# Side-chain changes in a minibinder against a DUF4468 protein

The target was a DUF4468 domain-containing protein from Hymenobacter.

Target sequence: MNKLLFALALLYTAPVAQAQAQPAKATAKSSALPVDPDTGLVAYTGVVEVPGALQAHLYTRAAAWVAEHYPAATSAVQDKETGKLIVQGTAYPRAPAGFASSVTYTLSLYVKEGKYKYDFTGFRHEAKAGDDVGLGAFENEKVGNALTRDVLQKPWNGIRAETAAQVQRLIVSLAAAMNGAKDKSDF

Starting binder sequence: SRRANRKLTPAERRETERMARAIKNIIDRNEAFLASGNEFSEDDEEFYQALKDLYRELERRLAQ

The predicted pose of the binder on its target:
Amino acid sequence: MNKLLFALALLYTAPVAQAQAQPAKATAKSSALPVDPDTGLVAYTGVVEVPGALQAHLYTRAAAWVAEHYPAATSAVQDKETGKLIVQGTAYPRAPAGFASSVTYTLSLYVKEGKYKYDFTGFRHEAKAGDDVGLGAFENEKVGNALTRDVLQKPWNGIRAETAAQVQRLIVSLAAAMNGAKDKSDF
Amino acid sequence: SRRANRKLTPAERRETERMARAIKNIIDRNEAFLASGNEFSEDDEEFYQALKDLYRELERRLAQ
């Protein structure tokens, strides 16, 4: 009885702890997002070494991590032979009351012997179902026009920054998974 | 000021209509939340008031 009540209390507090772990950026003017020079689009990309890891093991870890973090997503590519996983993701940054908070993106993972590459791209703020306006692509640093910008720019800046923070936490979580930290079958 | 009230171009009008609809939907959701007996935080109240002022201005410009 006491252990079940204690476990329920721990589960109840987990979402609060995640929200409190958001990075605090002191300079709002450093909100420029990283851009892929080849596409001109916002991208969070990296190549990570995992010395001694087999490609097949890295693929298994990546696929498990994707299934955990994108349970509702339809993978565009799942190719174990070439070590490629491509999935459509959705982030839900905090937004003002009544404001749409859905941001869509593409995650591409490429695994090889001893390393992997991740690529988060195609960030777009989407309207709620039934609305006909989202704020659009993250490449747009300014939102609205002369009539609307004074009201909409602050929420836009916040949505972009919070999404970036959530992506960074996903990158860290992926690194832990790719090192085998959660796989008890590895020995 | 009336000096700042030039007529919208067709493209500006379409964009303004789009934004007005989106902002009205947010206001309506906020008003439903309040009508249910809920209260906003200070930040959400400030944003809600700013949206209402903005919507009024957009409607004024669209009426030209």

All structures and changes in binding described here were computed, not measured.

## 1. Ala50Tyr

The Ala50Tyr design's affinity was estimated to be far lower than that of the parent sequence, here the starting binder. Ala50, on binder helix 2, had rested against target Val151. With tyrosine, the binder could not be placed reliably, suggesting too little room for a ring.

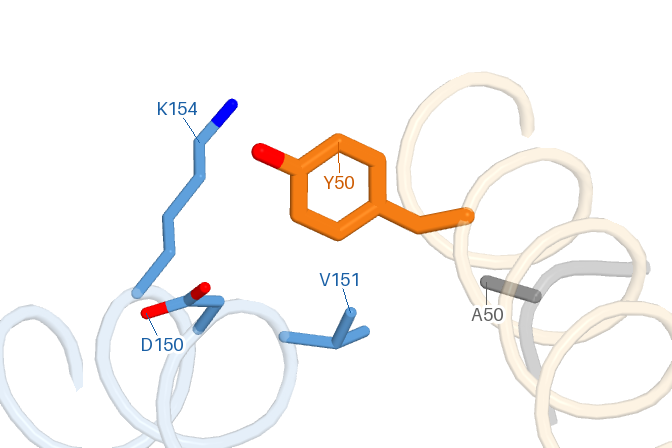
Ala50Tyr near target Asp150, Val151 and Lys154, with the old side chain gray, the new one orange and target residues blue. Dashes in these pictures mark polar contacts in a single prediction; only those that persist from model to model count as bonds in the text.

## 2. Leu51Arg

Predicted binding after Leu51Arg was much worse than that of the parent sequence. Leu51, on binder helix 2, had only grazed target Val151, yet arginine left no dependable model of the complex. A long, charged side chain may have been hard to accommodate beside that nonpolar residue.

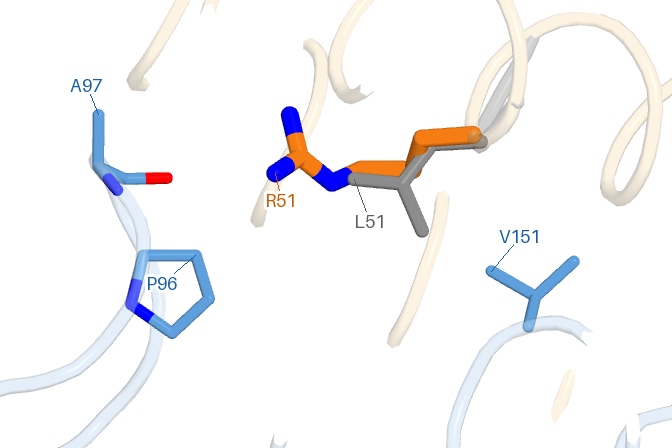
Leu51Arg superimposed on the parent's pose, with target Pro96, Ala97 and Val151.

## 3. Ala50Phe

Against the parent sequence, Ala50Phe was computed to bind far more weakly. Replacing the binder's methyl group beside target Val151 again left the binding mode uncertain. Phenylalanine lacks tyrosine's hydroxyl, so bulk was the likelier problem in both designs.

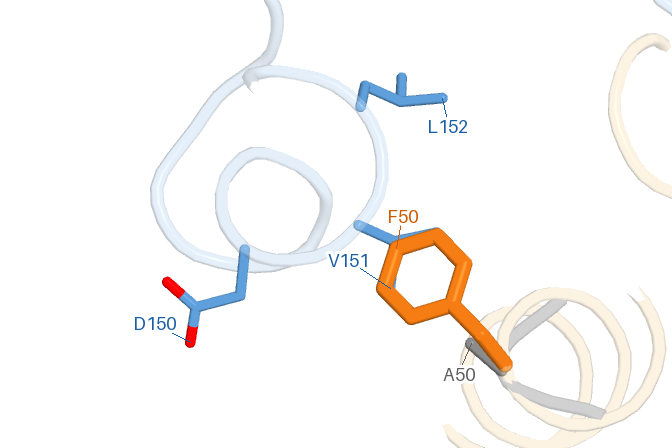
Ala50Phe superimposed on the parent's pose, with target Asp150, Val151 and Leu152.

## 4. Asp44Tyr

With Asp44Tyr on the binder, modelled affinity fell sharply relative to the parent sequence. Asp44, on helix 2, had lain against target Ala97 and hydrogen-bonded to its backbone. Losing that bond may have mattered, but no trustworthy arrangement emerged to show what tyrosine did.

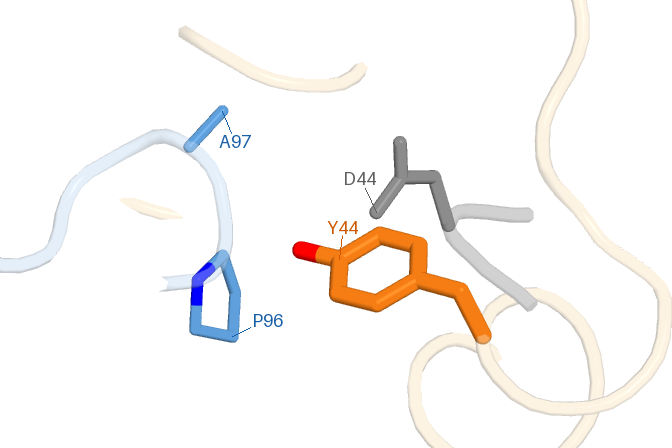
Asp44Tyr beside target Pro96 and Ala97.

## 5. Leu54Phe

Incorporating Leu54Phe was predicted to reduce affinity. On binder helix 2, phenylalanine kept leucine's contacts with target Thr148 and Val151 and also reached Leu147. However, binder Phe47 and Ala50 both lost contact with target Val151. The larger ring probably disturbed its neighbours' packing, a cost that new polar contacts elsewhere did not appear to repay.

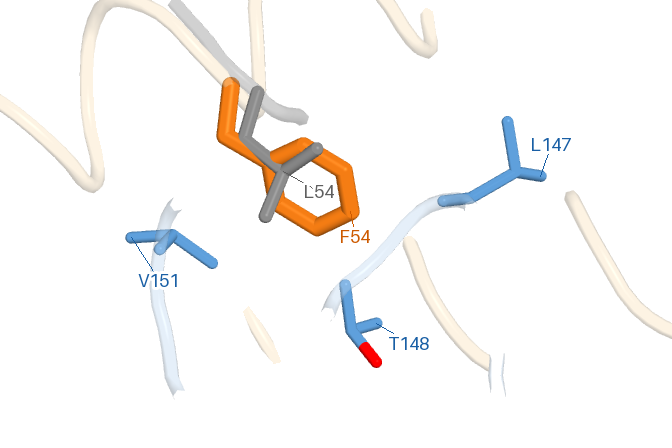
Leu54Phe with target Leu147, Thr148 and Val151.

## 6. Ile26His/Phe40Leu/Phe47Asn

The affinity of Ile26His/Phe40Leu/Phe47Asn was estimated to be far below the parent's. Ile26 on binder helix 1 had touched target Gly98 and Phe99, Phe40 in the binder's loop had met target Ala97, and Phe47 on helix 2 had covered target Pro96, Phe99, Val151 and Pro155. No reliable complex was found, plausibly because so much nonpolar surface was removed, though no single change could be blamed.

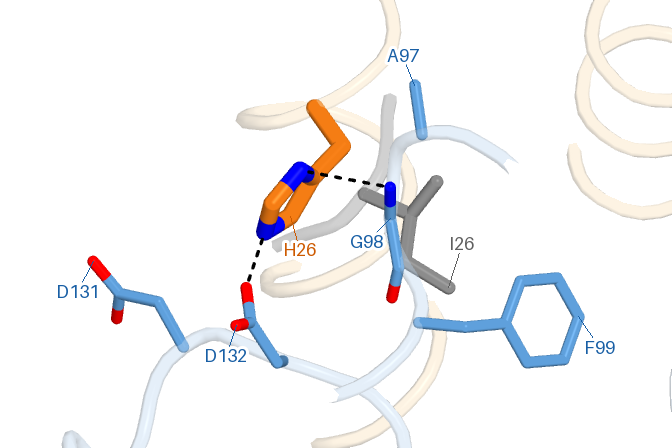
Ile26His with target Ala97, Gly98, Phe99, Asp131 and Asp132.

## 7. Asp44Trp

Modelled binding after Asp44Trp was worse than that of the parent sequence. Tryptophan leaned on target Pro96 and Ala97 but lacked aspartate's backbone hydrogen bond. The binder shifted, and its Arg29 traded bonds to target Gly98 and Asp131 for a salt bridge to Asp132. Both aromatic replacements suggested that position 44 preferred a short hydrogen-bonding group, although the contacts did not explain why tyrosine cost more.

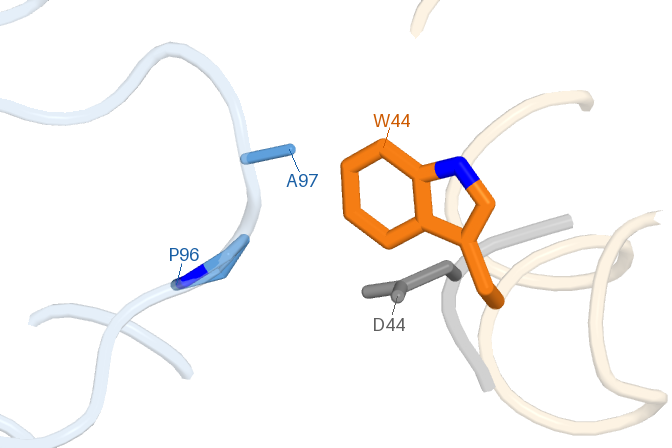
Asp44Trp beside target Pro96 and Ala97.

## 8. Ile26Thr/Arg29Tyr/Leu54Val

Compared with the parent sequence, Ile26Thr/Arg29Tyr/Leu54Val was predicted to bind much more weakly. The changes shortened binder Ile26, beside target Gly98 and Phe99, and binder Leu54, beside target Thr148 and Val151. They also removed the helix 1 arginine that had paired with target Asp131. The binder's placement became uncertain, and the effects could not be separated.

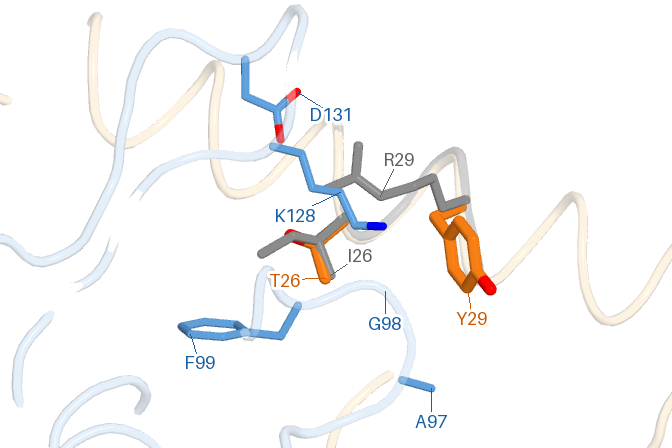
Arg29Tyr and Ile26Thr superimposed on the parent's pose, with target Gly98, Phe99, Lys128 and Asp131.

## 9. Ala22Arg

With Ala22Arg on binder helix 1, computed affinity decreased relative to the parent sequence. Alanine had sat against target Val133, which arginine scarcely reached. The binder moved, its Arg29 losing the salt bridge to target Asp131 and its Asp44 the hydrogen bond to target Ala97. Accommodating arginine seemed to cost interactions elsewhere.

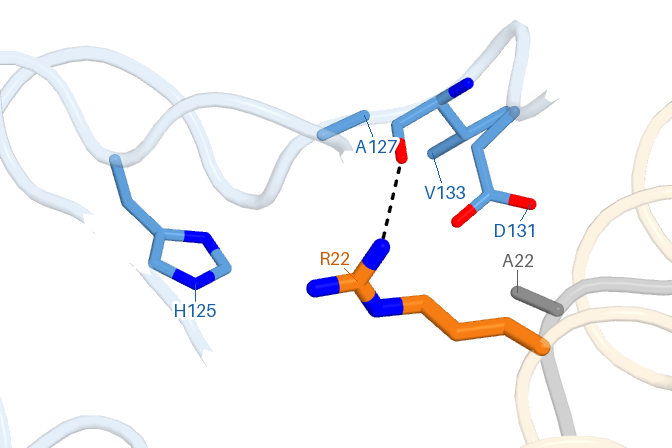
Ala22Arg with target His125, Ala127, Asp131 and Val133.

## 10. Ile26Lys

Introducing Ile26Lys was expected to lower affinity. Lysine kept isoleucine's contact with target Phe99 but not Gly98. Binder Ala22 parted from target Val133, while target Ala97 lost its contact with binder Phe40 and hydrogen-bonded to binder Asn30 instead of Asp44. A flexible, charged residue probably seated this target loop less well.

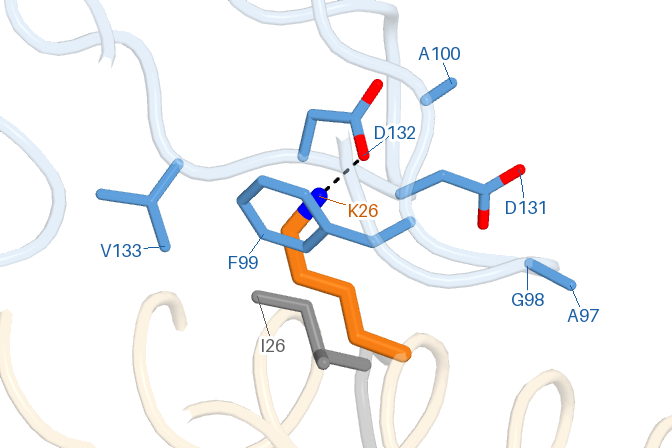
Ile26Lys with target Ala97 to Ala100 and Asp131 to Val133.

## 11. Met19Leu/Arg29Ala/Leu54Pro

The Met19Leu/Arg29Ala/Leu54Pro design's estimated affinity was far lower than the parent's. Binder Met19, on helix 1, and Leu54 had both touched target Thr148, and binder Arg29 had bonded to target Gly98 and Asp131. No convincing complex remained. Proline may have disrupted helix 2, and alanine could not replace arginine's bonds, but neither effect was isolated.

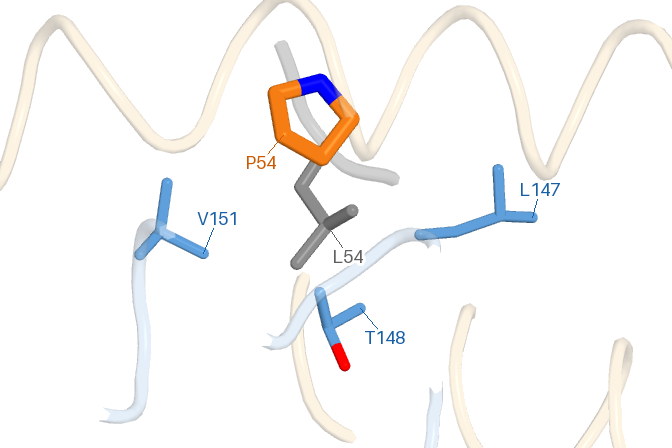
Leu54Pro with target Leu147, Thr148 and Val151.

## 12. Asn25Lys

After Asn25Lys, predicted binding was poorer than that of the parent sequence. On binder helix 1, a hydrogen bond to target Asp131 became a salt bridge. The binder shifted, however: its Arg29 switched from target Asp131 to Asp132, and its Ala22 left target Val133. Lysine may have competed with arginine for the same partner.

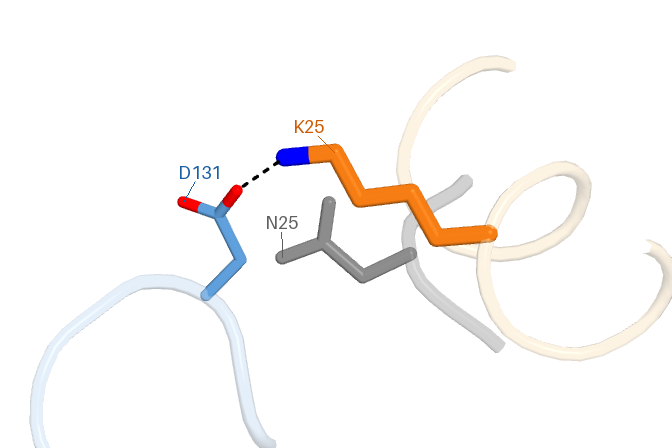
Asn25Lys beside target Asp131.

## 13. Arg29Asp

Against the parent sequence, Arg29Asp was modelled as the weaker binder. Aspartate turned a close approach of like charges into a salt bridge with target Lys128. It gave up arginine's packing against that lysine, hydrogen bond to the target Gly98 backbone and salt bridge to target Asp131, which together were apparently worth more.

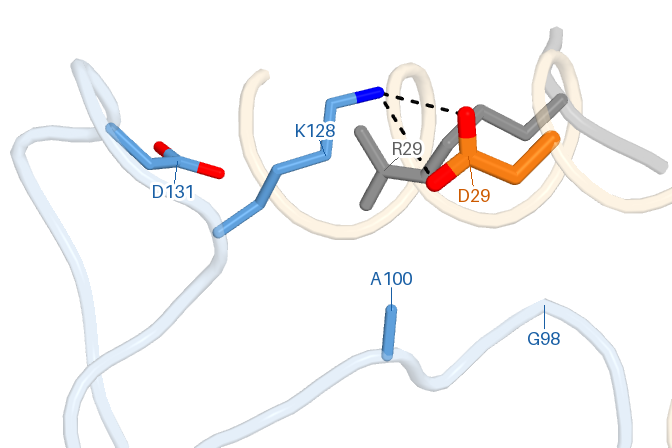
Arg29Asp with target Gly98, Ala100, Lys128 and Asp131.

## 14. Leu51Ser

With Leu51Ser on the binder, predicted affinity increased, and this design became the parent sequence. Serine, like leucine, only brushed target Val151, so local contacts did not explain the gain. Elsewhere, target Asp131 gained a salt bridge with binder Arg21 and a backbone hydrogen bond with binder Ala22, while binder Arg29 moved to target Asp132. Given the opposite result with arginine, a smaller residue here may have let the binder settle better.

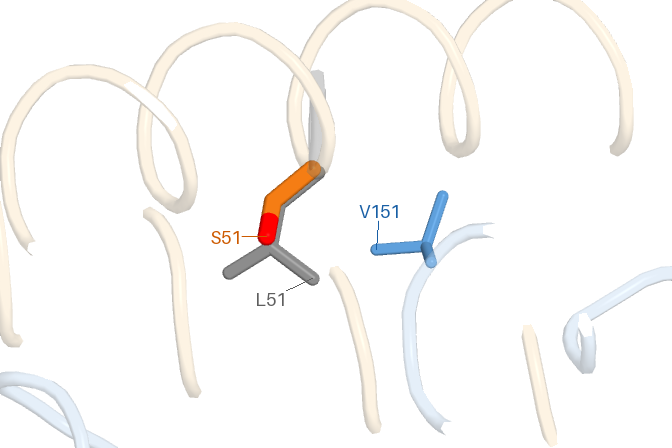
Leu51Ser beside target Val151.

## 15. Met19Ser

Adding Met19Ser was predicted to boost affinity, and it was carried forward with Leu51Ser. Methionine had rested on target Thr148, whereas serine hydrogen-bonded to target Asn145 and touched Leu147. Binder Ile23 took over the Thr148 contact, binder Glu15 reached target Leu147, and binder Arg29 regained target Asp131 as Arg21 and Ala22 released it. The short polar residue probably fitted this target loop more closely.

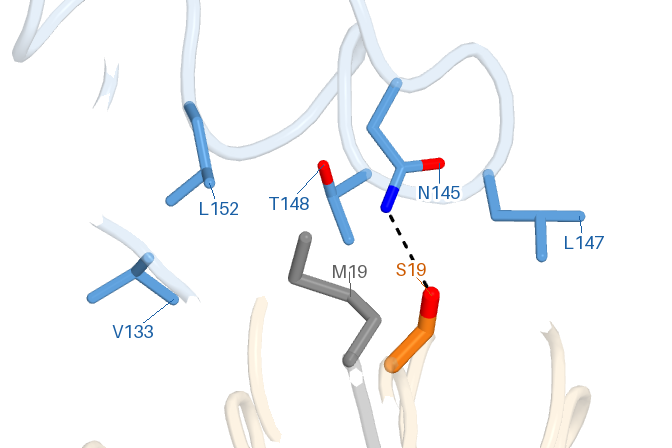
Met19Ser with target Val133, Asn145, Leu147, Thr148 and Leu152.

## 16. Ala22His/Asn30Gln/Asp44Ser

The affinity of Ala22His/Asn30Gln/Asp44Ser was estimated to be higher than the parent's, and all three changes were kept. Binder Ala22 had by then lain against target Asp132, while histidine only skimmed target Asp131 and Leu152. Binder Gln30, on helix 1, and Ser44 both preserved hydrogen bonds to the target Ala97 backbone. Binder Ile26 exchanged target Phe99 and Val133 for Gly98. The contacts offered no clear cause, and no single change could be credited.

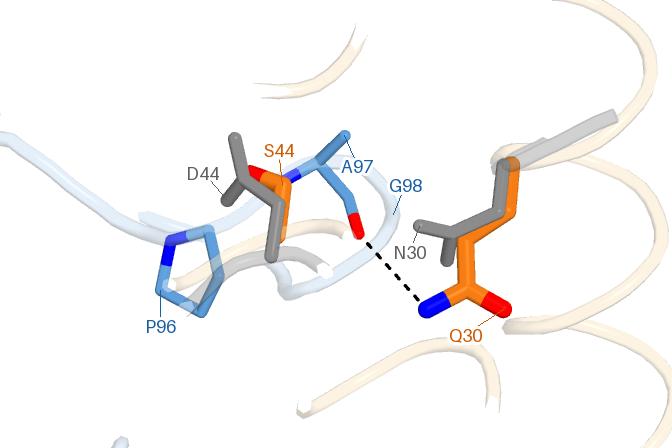
Asp44Ser and Asn30Gln with target Pro96, Ala97 and Gly98.

## 17. Ser19Gly/His22Ile/Asp53Gly

Computed binding after Ser19Gly/His22Ile/Asp53Gly was worse than that of the parent sequence. Binder Gly19 lost serine's hydrogen bond to target Asn145 and its contact with Leu147, while binder Ile22 settled against target Asp132. Position 53, on helix 2, made no lasting target contact in either form. The lost bond or two helix-destabilizing glycines could have been responsible.

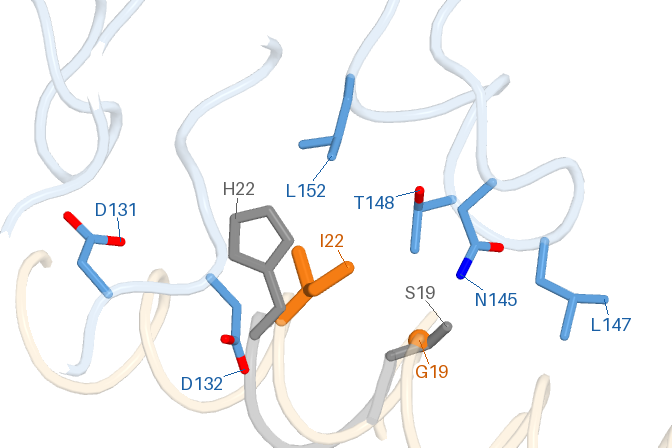
His22Ile and Ser19Gly with target Asp131, Asp132, Asn145, Leu147 and Thr148.

## What the predictions favored

Design 16 was the best overall, carrying Met19Ser/Ala22His/Asn30Gln/Asp44Ser/Leu51Ser. It was predicted to bind far better than the starting binder, with a confidently modelled interface.

Final binder sequence: SRRANRKLTPAERRETERSARHIKNIIDRQEAFLASGNEFSEDSEEFYQASKDLYRELERRLAQ

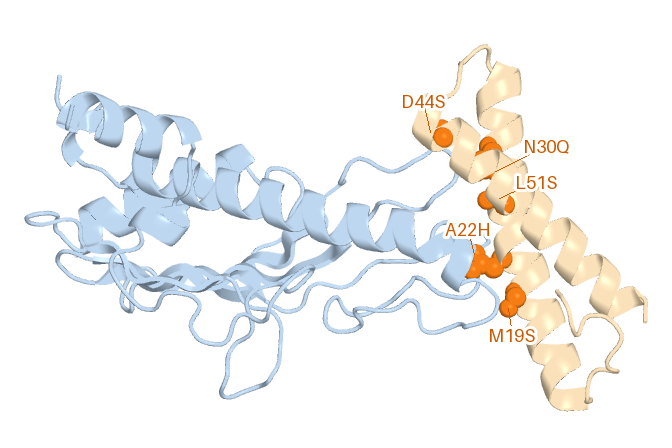
The final complex, with the target pale blue, the binder pale orange and side chains that differ from the start as orange spheres.

The predictions favored a nonpolar face on binder helix 2 around target Val151: an aromatic Phe47 that also reached target Pro96, Phe99, Leu152 and Pro155, a small Ala50, and an aliphatic Leu54. On helix 1, Ile23 and Ile26 met target Thr148 and Gly98, while binder Phe33 and Phe40 lay against target Ala97.

Along the target's loops, they favored hydrogen bonds, from binder Ser19 to target Asn145 and from polar residues at binder positions 30 and 44 to the target Ala97 backbone. Binder Arg21 and Arg29 paired with target Asp132 and Asp131, Arg29 also holding the Gly98 backbone, and neutral binder Asn25 bonded to the target Gly130 backbone. Serine was preferred at binder position 51 despite making little contact.

They disfavored aromatic rings at binder positions 44, 50 and 54, arginine or lysine where tried at 22, 25, 26 and 51, and charge reversal at 29. A new contact often failed to improve predicted binding when it displaced existing ones.